# Swaps in an antibody against 7,8-dihydroneopterin aldolase

Target, 7,8-dihydroneopterin aldolase from Schleiferiaceae: MRFKIKLENIRIYGFNGCIEEESKIGTEYIVNIEITTVNTSYKIDELTETVDYCQVYAIIEEESRNRYNLIETLAHKIFHRIKSIPNIEGCIVEIKKLNPPINGDVESVTVIFAT

Starting antibody Fv, its residues marked HC (heavy) or LC (light) and numbered sequentially along each chain: VH: EVKLEESGGGLVQPGGSMKLSCAASGFSVGKVWTDWVRQSPEKGLEWVAEIRPTPGGIAIHYAESVKGRFTVSRDDSKSSVYLQMNSLRAEDTGIYYCSGDNFAYWGQGTLVTVSA VL: QVVLTQSPGIMSASPGEKVTITCSASSSVTNIYWFQQKPGTSPKLWIYSTSKLASGVPARFRGSGSGTSYSLTISRMEAEDAATYYCQQQAKLPVTFGGGTKLEIK

Co-folded model of the target and the binder:
């Protein structure tokens, strides 16, 4: 049996960007996760039979505390750690950076990492 | 540019109290992320506490060795973070640094000596 | 909590010598951060996210590693590199530092 689990609009505060932007001190990101999983038995009400979404959130929180120059790197790290959890067939990681430093009226830049 | 300055250190007796200040400039209002780190010859660098922004406000965490005795606070109007230290012990002796932007910036440190 | 063990505690190197300082974690971490400290000064962020040099750090420095095993390498020792180096992890609370490696010039 295949299920999709979504963690939506996870707000994190992270440190991404080149060190040359010394006036930039942490920014807010919006993370969206979609996981495709296989439940091997629907008769067993056990966390070992499904993906622990608390573990998924902990991965996101831990990685948000690291400094990466690119949000693509953050997304890549989160994706591979989630994919290492048992019973995951697919994973989509979306990271939205609000108010990007782009000359123009741009609300956000979104990076998507998927299988 | 980010600049941090600690103050308020000095000599205090065991069981006493002391309040450290960290004056910050170059931070966005309401987005202060500051850690307190202390240093002694015996223990090297030891993380003490953090205060960080969250979507719902702030989060504060403490090292187990200081939990219940130390309190972090901030005053955004003064761009300052404080460390209230109560029930001080000899092992709390050290140089106290405030550090910002996830350890990218450090102040000069302020010496705290807990001695009879 | 994650315990970081640095090796060696103290070492000396001649100018031009390759230097390697190690940091071993008691459980897997995603990144290690390195700080340089000279006597009478505060620590400075030296290497972030395992391998990225902080602003102003000479290119002779390199950070590497994964999982539980990390290192800081200086390709050619210079007198100004004499300092104490600390590794740190900050993703898993509580934030922890290694015990330091004091690097001296011969």
């Amino acid at each position: 049996m295949r299920f999709k689990i979504k963690l939506e609009n996870i707000r994190i505060y992270g440190f991404n960007g080149c060190i040359e932007e010394e006036s930039k001190i942490g920014t807010e990101y919006i993370v969206n996760i979609e996981i495709t999983t296989v439940n091997t038995s629907y008769k067993i009400d056990e966390l070992t039979e499904t993906v622990d979404y608390c573990q998924v959130y902990a991965i996101i929180e831990e990685e948000s505390r690291n400094r990466y120059n690119l949000i693509e790197t953050l997304a890549h790290k989160i994706f591979h750690r989630i994919k290492s959890i048992p019973n995951i067939e697919g994973c989509i990681v979306e990271i939205k950076k609000l108010n990007p430093p782009i000359n123009g009226d741009v609300e956000s830049v979104t990076v998507i990492f998927a299988t | 540019e980010v600049k941090l300055e600690e103050s308020g250190g000095g000599l205090v007796q065991p069981g006493g109290s002391m309040k450290l200040s960290c004056a910050a400039s170059g931070f966005s209002v309401g987005k202060v992320w500051t850690d307190w780190v202390r240093q002694s010859p015996e223990k090297g660098l030891e993380w003490v506490a953090e205060i960080r922004p969250t979507p719902g406000g702030i989060a504060i965490h403490y090292a187990e060795s200081v939990k219940g005795r130390f309190t972090v606070s901030r005053d955004d109007s003064k761009s300052s973070v404080y460390l209230q230290m109560n029930s001080l012990r000899a092992e709390d002796t050290g140089i106290y640094y405030c550090s910002g932007d996830n350890f990218a910036y450090w102040g000069q440190g302020t010496l705290v000596t807990v001695s009879a | 909590q994650v315990v970081l063990t640095q090796s060696p505690g103290i070492m000396s190197a001649s100018p031009g010598e390759k230097v390697t300082i190690t940091c071993s974690a008691s459980s897997s971490v995603t990144n290690i951060y390195w700080f340089q400290q000279k006597p009478g000064t505060s620590p400075k962020l030296w290497i972030y996210s395992t391998s990225k040099l902080a602003s102003g750090v000479p290119a002779r420095f390199r950070g590497s590693g994964s999982g539980t095993s990390y290192s800081l390498t200086i390709s050619r020792m210079e007198a100004e590199d004499a300092a104490t180096y600390y590794c740190q992890q900050q993703a898993k609370l509580p934030v922890t530092f290694g015990g330091g490696t004091k690097l001296e010039i011969k």

All structures and binding effects here are predictions, not experimental findings.

## HC D to N at position 101, A to L at 104

Problem: Is this variant a predicted gain, loss, or neutral for binding?

Solution: A gain. HC N101 gives up a salt bridge with target R67, keeps its backbone hydrogen bond there and its packing on F15, and adds a bond to the K24 backbone. HC L104 reaches target I19, where alanine only grazed R67. Either swap may be responsible, and both enter the running best.

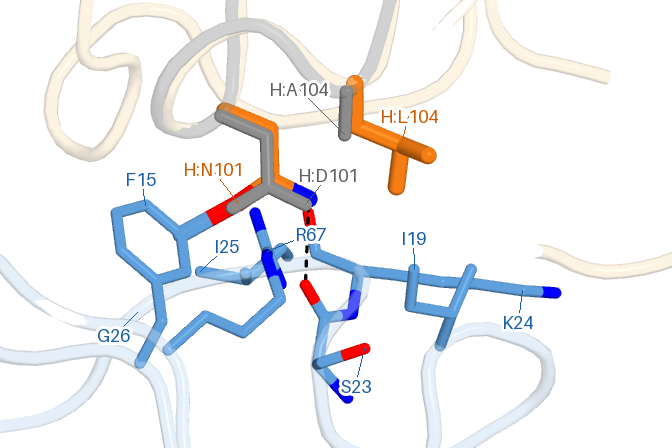
HC positions 101 (D to N) and 104 (A to L), old side chains gray and new orange, with target F15, I19, K24 and R67 in blue. Throughout, dashed lines are the polar contacts of just the one model drawn; the text goes by what most predictions agree on, which may be fewer bonds.

## HC R to A at position 52, L to D at 104; LC Y to H at 48, K to N at 52

Problem: If these swaps were made, would predicted binding suffer?

Solution: Yes, severely. No reliable pose emerges. Removing HC R52's salt bridge with target E61, or the packing of HC L104 and LC Y48 on I19, may contribute.

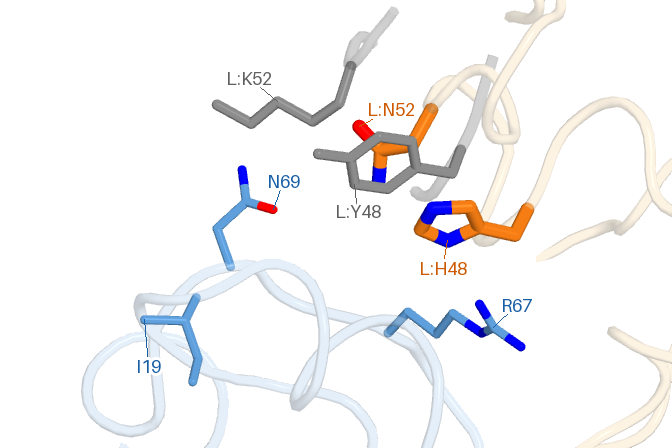
LC positions 48 (Y to H) and 52 (K to N) with target I19, R67 and N69.

## LC L to G at position 93

Problem: May I ask whether this is bad news for predicted binding?

Solution: Yes, very bad. The antibody can no longer be placed with confidence. LC L93 rests against target R65, and glycine probably both removes that support and loosens the loop.

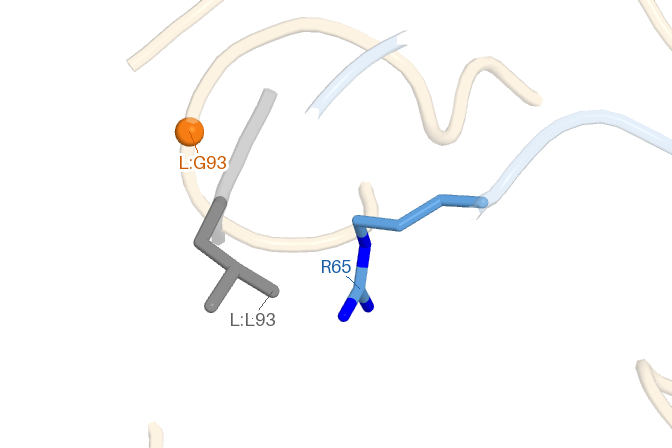
LC position 93 (L to G), overlaid on the earlier pose, with target R65.

## HC W to R at position 33; LC K to S at 52

Problem: Give a verdict: tighter, looser, or the same predicted binding?

Solution: Looser. HC W33 lies against target F15, whereas arginine puts positive charge near R65, suggesting repulsion. LC position 52 loses only a faint contact. Elsewhere, HC K31 and HC V32 gain contacts, but LC Q90 loses its bonds to R65.

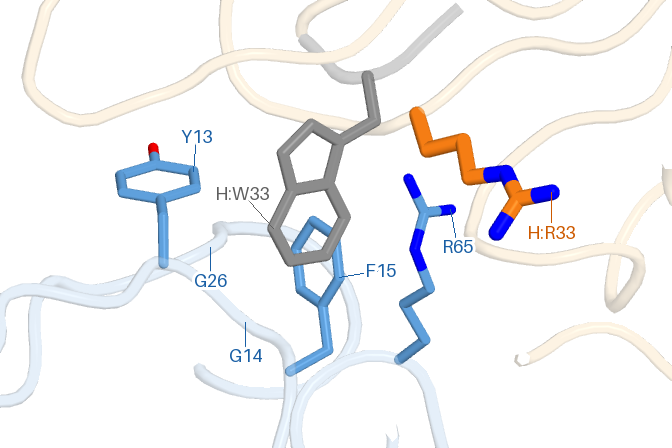
HC position 33 (W to R) with target F15 and R65.

## LC A to T at position 91

Problem: Label the predicted binding effect: gain, loss, or neutral.

Solution: Neutral. Threonine trades packing on target E62 for a hydrogen bond to N66, while LC T30 loses its own bond to N66. The changes may cancel, and alanine stays.

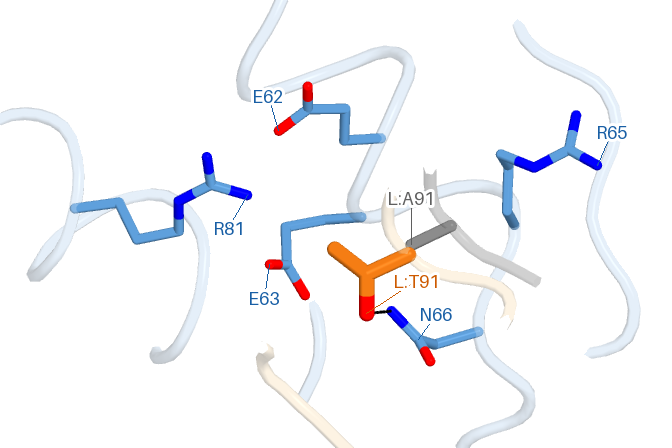
LC position 91 (A to T) with target E62 and N66.

## LC S to H at position 55

Problem: Would modelled binding suffer with this swap?

Solution: No, it holds about steady. Histidine touches and hydrogen-bonds to target E20, where serine had no stable contact, but HC K31 loses contact with I25. The swap is not kept.

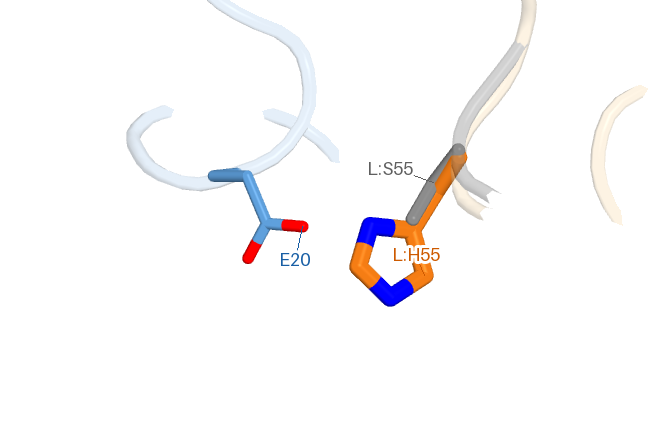
LC position 55 (S to H) with target E20.

## HC N to L at position 102

Problem: Might this be bad news for predicted binding?

Solution: No, it's good news. Leucine keeps the contact with target F15 and replaces a hydrogen bond to the R65 backbone with packing against R65. A nonpolar side chain seems to suit the phenyl ring and arginine's hydrocarbon stem. This becomes the running best.

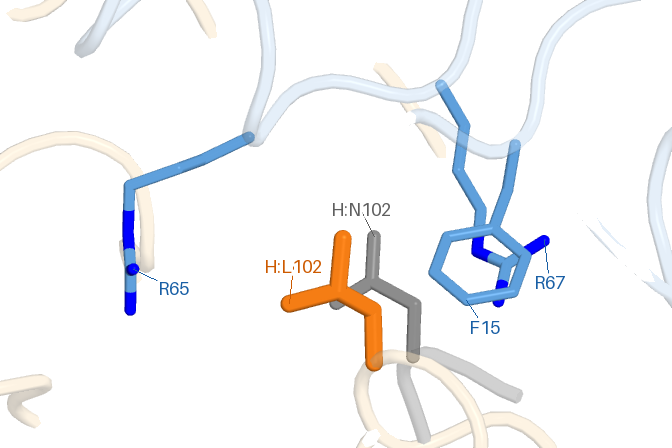
HC position 102 (N to L) with target F15, R65 and R67.

## HC P to V at position 53; LC Y to W at 48, S to W at 49, K to Y at 52

Problem: Is predicted binding tighter, looser, or the same?

Solution: Much looser, with no dependable pose. Three enlarged side chains may crowd target R67 and N69, where LC S49 and LC Y48 made hydrogen bonds. HC P53's fit against Y13 may also matter.

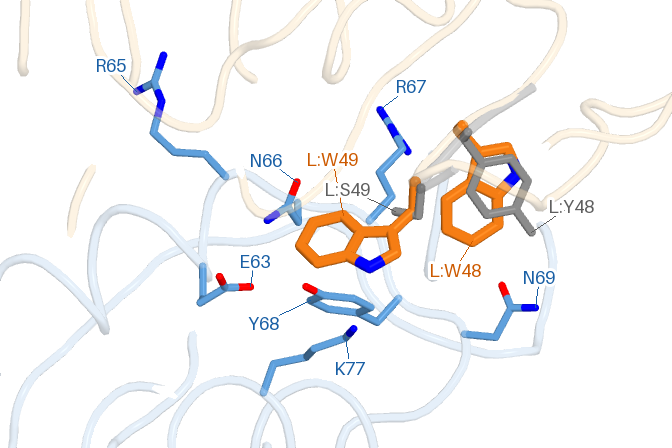
LC positions 48 (Y to W) and 49 (S to W), overlaid on the earlier pose, with target R67, Y68 and N69.

## HC N to Q at position 101; LC T to S at 30, N to D at 31, K to N at 52

Problem: Label this variant's computed binding: gain, loss, or neutral.

Solution: Gain. LC D31 keeps the hydrogen bond to target Y68 and adds a salt bridge with K77, despite nearby E63. LC N52 bonds to N69, which lysine only brushed. HC Q101 and LC S30 preserve their predecessors' hydrogen bonds. The new polar pairings plausibly help, though no swap is isolated. All four join the running best.

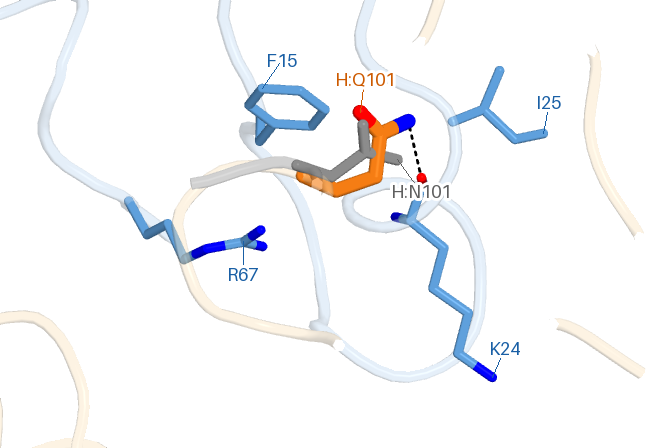
HC position 101 (N to Q) with target F15, K24 and R67.

## LC L to I at position 93

Problem: If this swap were made, would predicted binding suffer?

Solution: No, it stays about level. Isoleucine also leans on target R65, apparently supplying the bulk glycine lacks. A new salt bridge from LC K92 to E62 brings no clear benefit, and leucine stays.

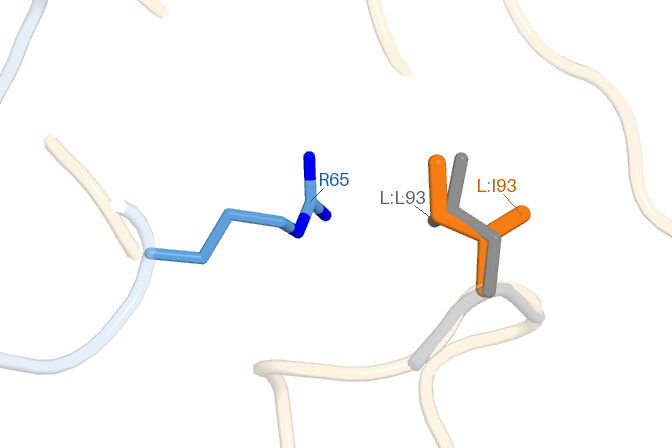
LC position 93 (L to I) with target R65.

## HC E to K at position 50, R to Y at 52; LC D to R at 31, Y to L at 48

Problem: May I ask whether these swaps are bad news for modelled binding?

Solution: Yes, very bad. No trustworthy pose results. The swaps remove salt-bridge partners for target R65, E61 and K77, and the two charge reversals could turn attraction into repulsion.

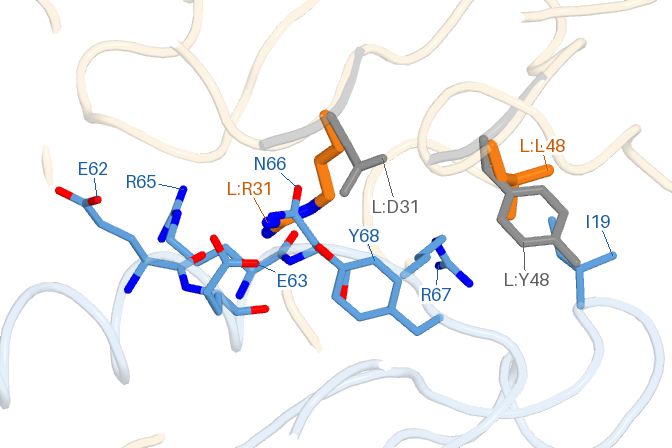
LC positions 31 (D to R) and 48 (Y to L), overlaid on the earlier pose, with target E63, R67 and Y68.

## HC L to Q at position 102; LC Y to L at 48, S to Y at 49, K to Q at 92

Problem: Your verdict on predicted binding: tighter, looser, or the same?

Solution: Far looser. HC Q102 exchanges packing on target R65 for a bond to its backbone. LC Y49 bonds to N69, but LC positions 48 and 52 stop doing so, and LC Q92 scarcely reaches E62. The new bonds apparently cannot repay these losses.

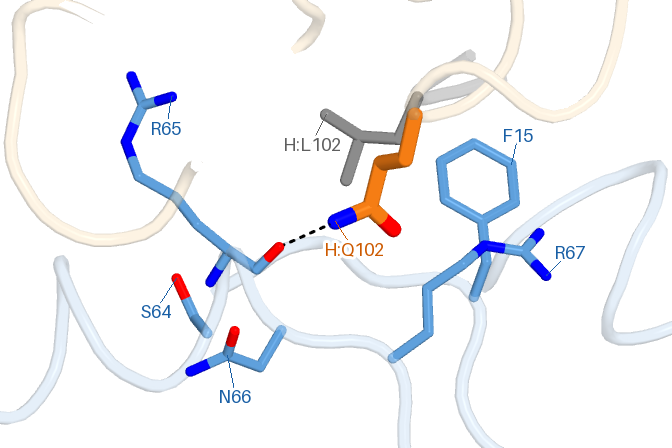
HC position 102 (L to Q) with target F15, R65 and R67.

## HC W to F at position 33, L to G at 104; LC S to V at 30, A to L at 91

Problem: Is the expected binding effect a gain, a loss, or neutral?

Solution: A large loss. HC F33 no longer reaches target R65, HC G104 drops leucine's contact (by now with K24), and LC V30 loses the hydrogen bond to E63. Added packing by LC L91 on E63 seems poor compensation, but no single cause is established.

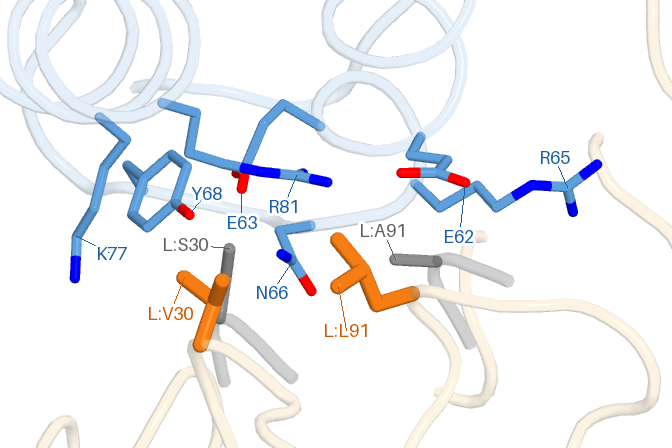
LC positions 30 (S to V) and 91 (A to L) with target E62, E63 and K77.

## HC E to D at position 50; LC Y to N at 48, S to G at 49, S to R at 55

Problem: Would computed binding suffer with these swaps?

Solution: Yes. HC D50 appears too short to bridge to target R65. LC N48 bonds to R67 but leaves N69, LC G49 loses serine's contacts, and LC R55 approaches the like-charged K24. LC D31 also loses its bonds to Y68 and K77.

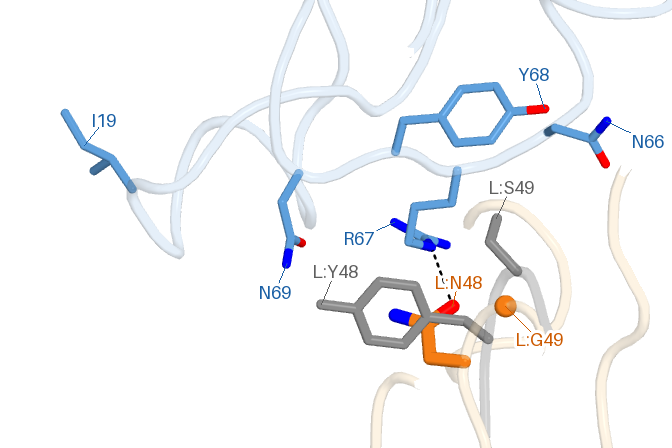
LC positions 48 (Y to N) and 49 (S to G) with target R67, Y68 and N69.

## LC S to A at position 30, Y to A at 33

Problem: Is this pair, if I may ask, bad news for predicted binding?

Solution: Yes, very bad. LC S30's hydrogen bond to target E63 disappears, as do LC Y33's to N66 and the R67 backbone. Neighboring bonds also vanish, suggesting an interdependent network.

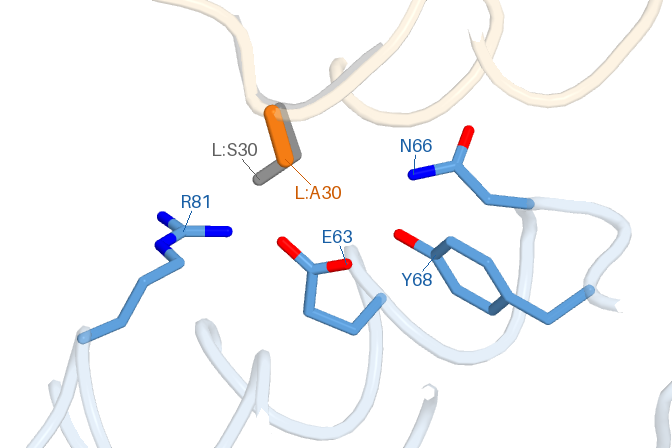
LC position 30 (S to A) with target E63, N66 and Y68.

## HC L to N at position 102; LC S to R at 30, D to S at 31, A to F at 54

Problem: Give a verdict: tighter, looser, or the same modelled binding?

Solution: Much looser, and the pose is too uncertain to read contacts. Undoing the favorable HC L102 and removing LC D31's charge beside target K77 are plausible causes.

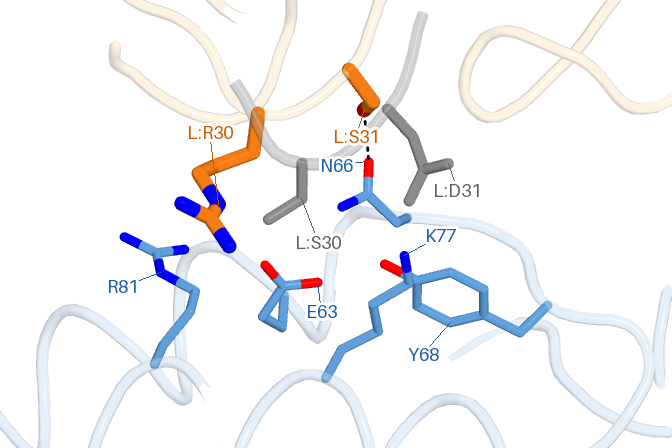
LC positions 30 (S to R) and 31 (D to S) with target E63, Y68 and K77.

## What this target wants

The overall best carries HC Q101, L102 and L104 with LC S30, D31 and N52. It has a confidently modelled interface and is predicted to bind far better than the start.

Final sequence: VH: EVKLEESGGGLVQPGGSMKLSCAASGFSVGKVWTDWVRQSPEKGLEWVAEIRPTPGGIAIHYAESVKGRFTVSRDDSKSSVYLQMNSLRAEDTGIYYCSGQLFLYWGQGTLVTVSA VL: QVVLTQSPGIMSASPGEKVTITCSASSSVSDIYWFQQKPGTSPKLWIYSTSNLASGVPARFRGSGSGTSYSLTISRMEAEDAATYYCQQQAKLPVTFGGGTKLEIK

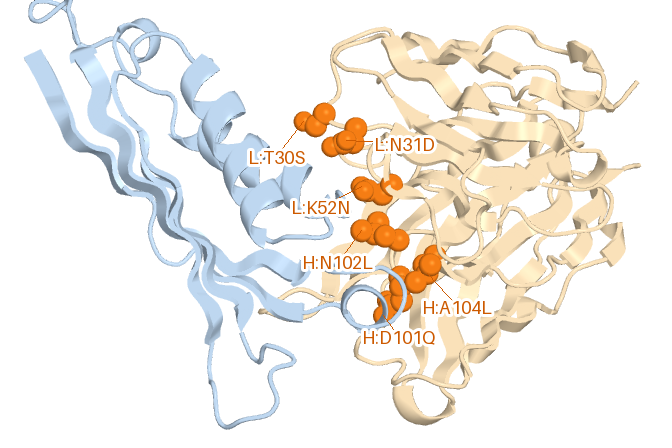
The final complex, target pale blue and binder pale orange, with changed side chains as orange spheres.

The predictions favor nonpolar packing around target F15 and R65. Single swaps give the clearest evidence: leucine at HC 102, and leucine or isoleucine at LC 93.

Grouped swaps suggest, less directly, tryptophan at HC 33, an amide at HC 101 and leucine at HC 104. They also support pairing HC E50, HC R52 and LC D31 with target R65, E61 and K77, respectively. Along target E63 to N69, they favor the hydrogen-bonding side chains of LC S30, Y33, Y48, S49 and N52.

The predictions argue against adding positive charge near R65, stripping contact side chains to glycine or alanine, and crowding R67 to N69 with larger rings. An extra hydrogen bond or salt bridge alone does not ensure a predicted gain.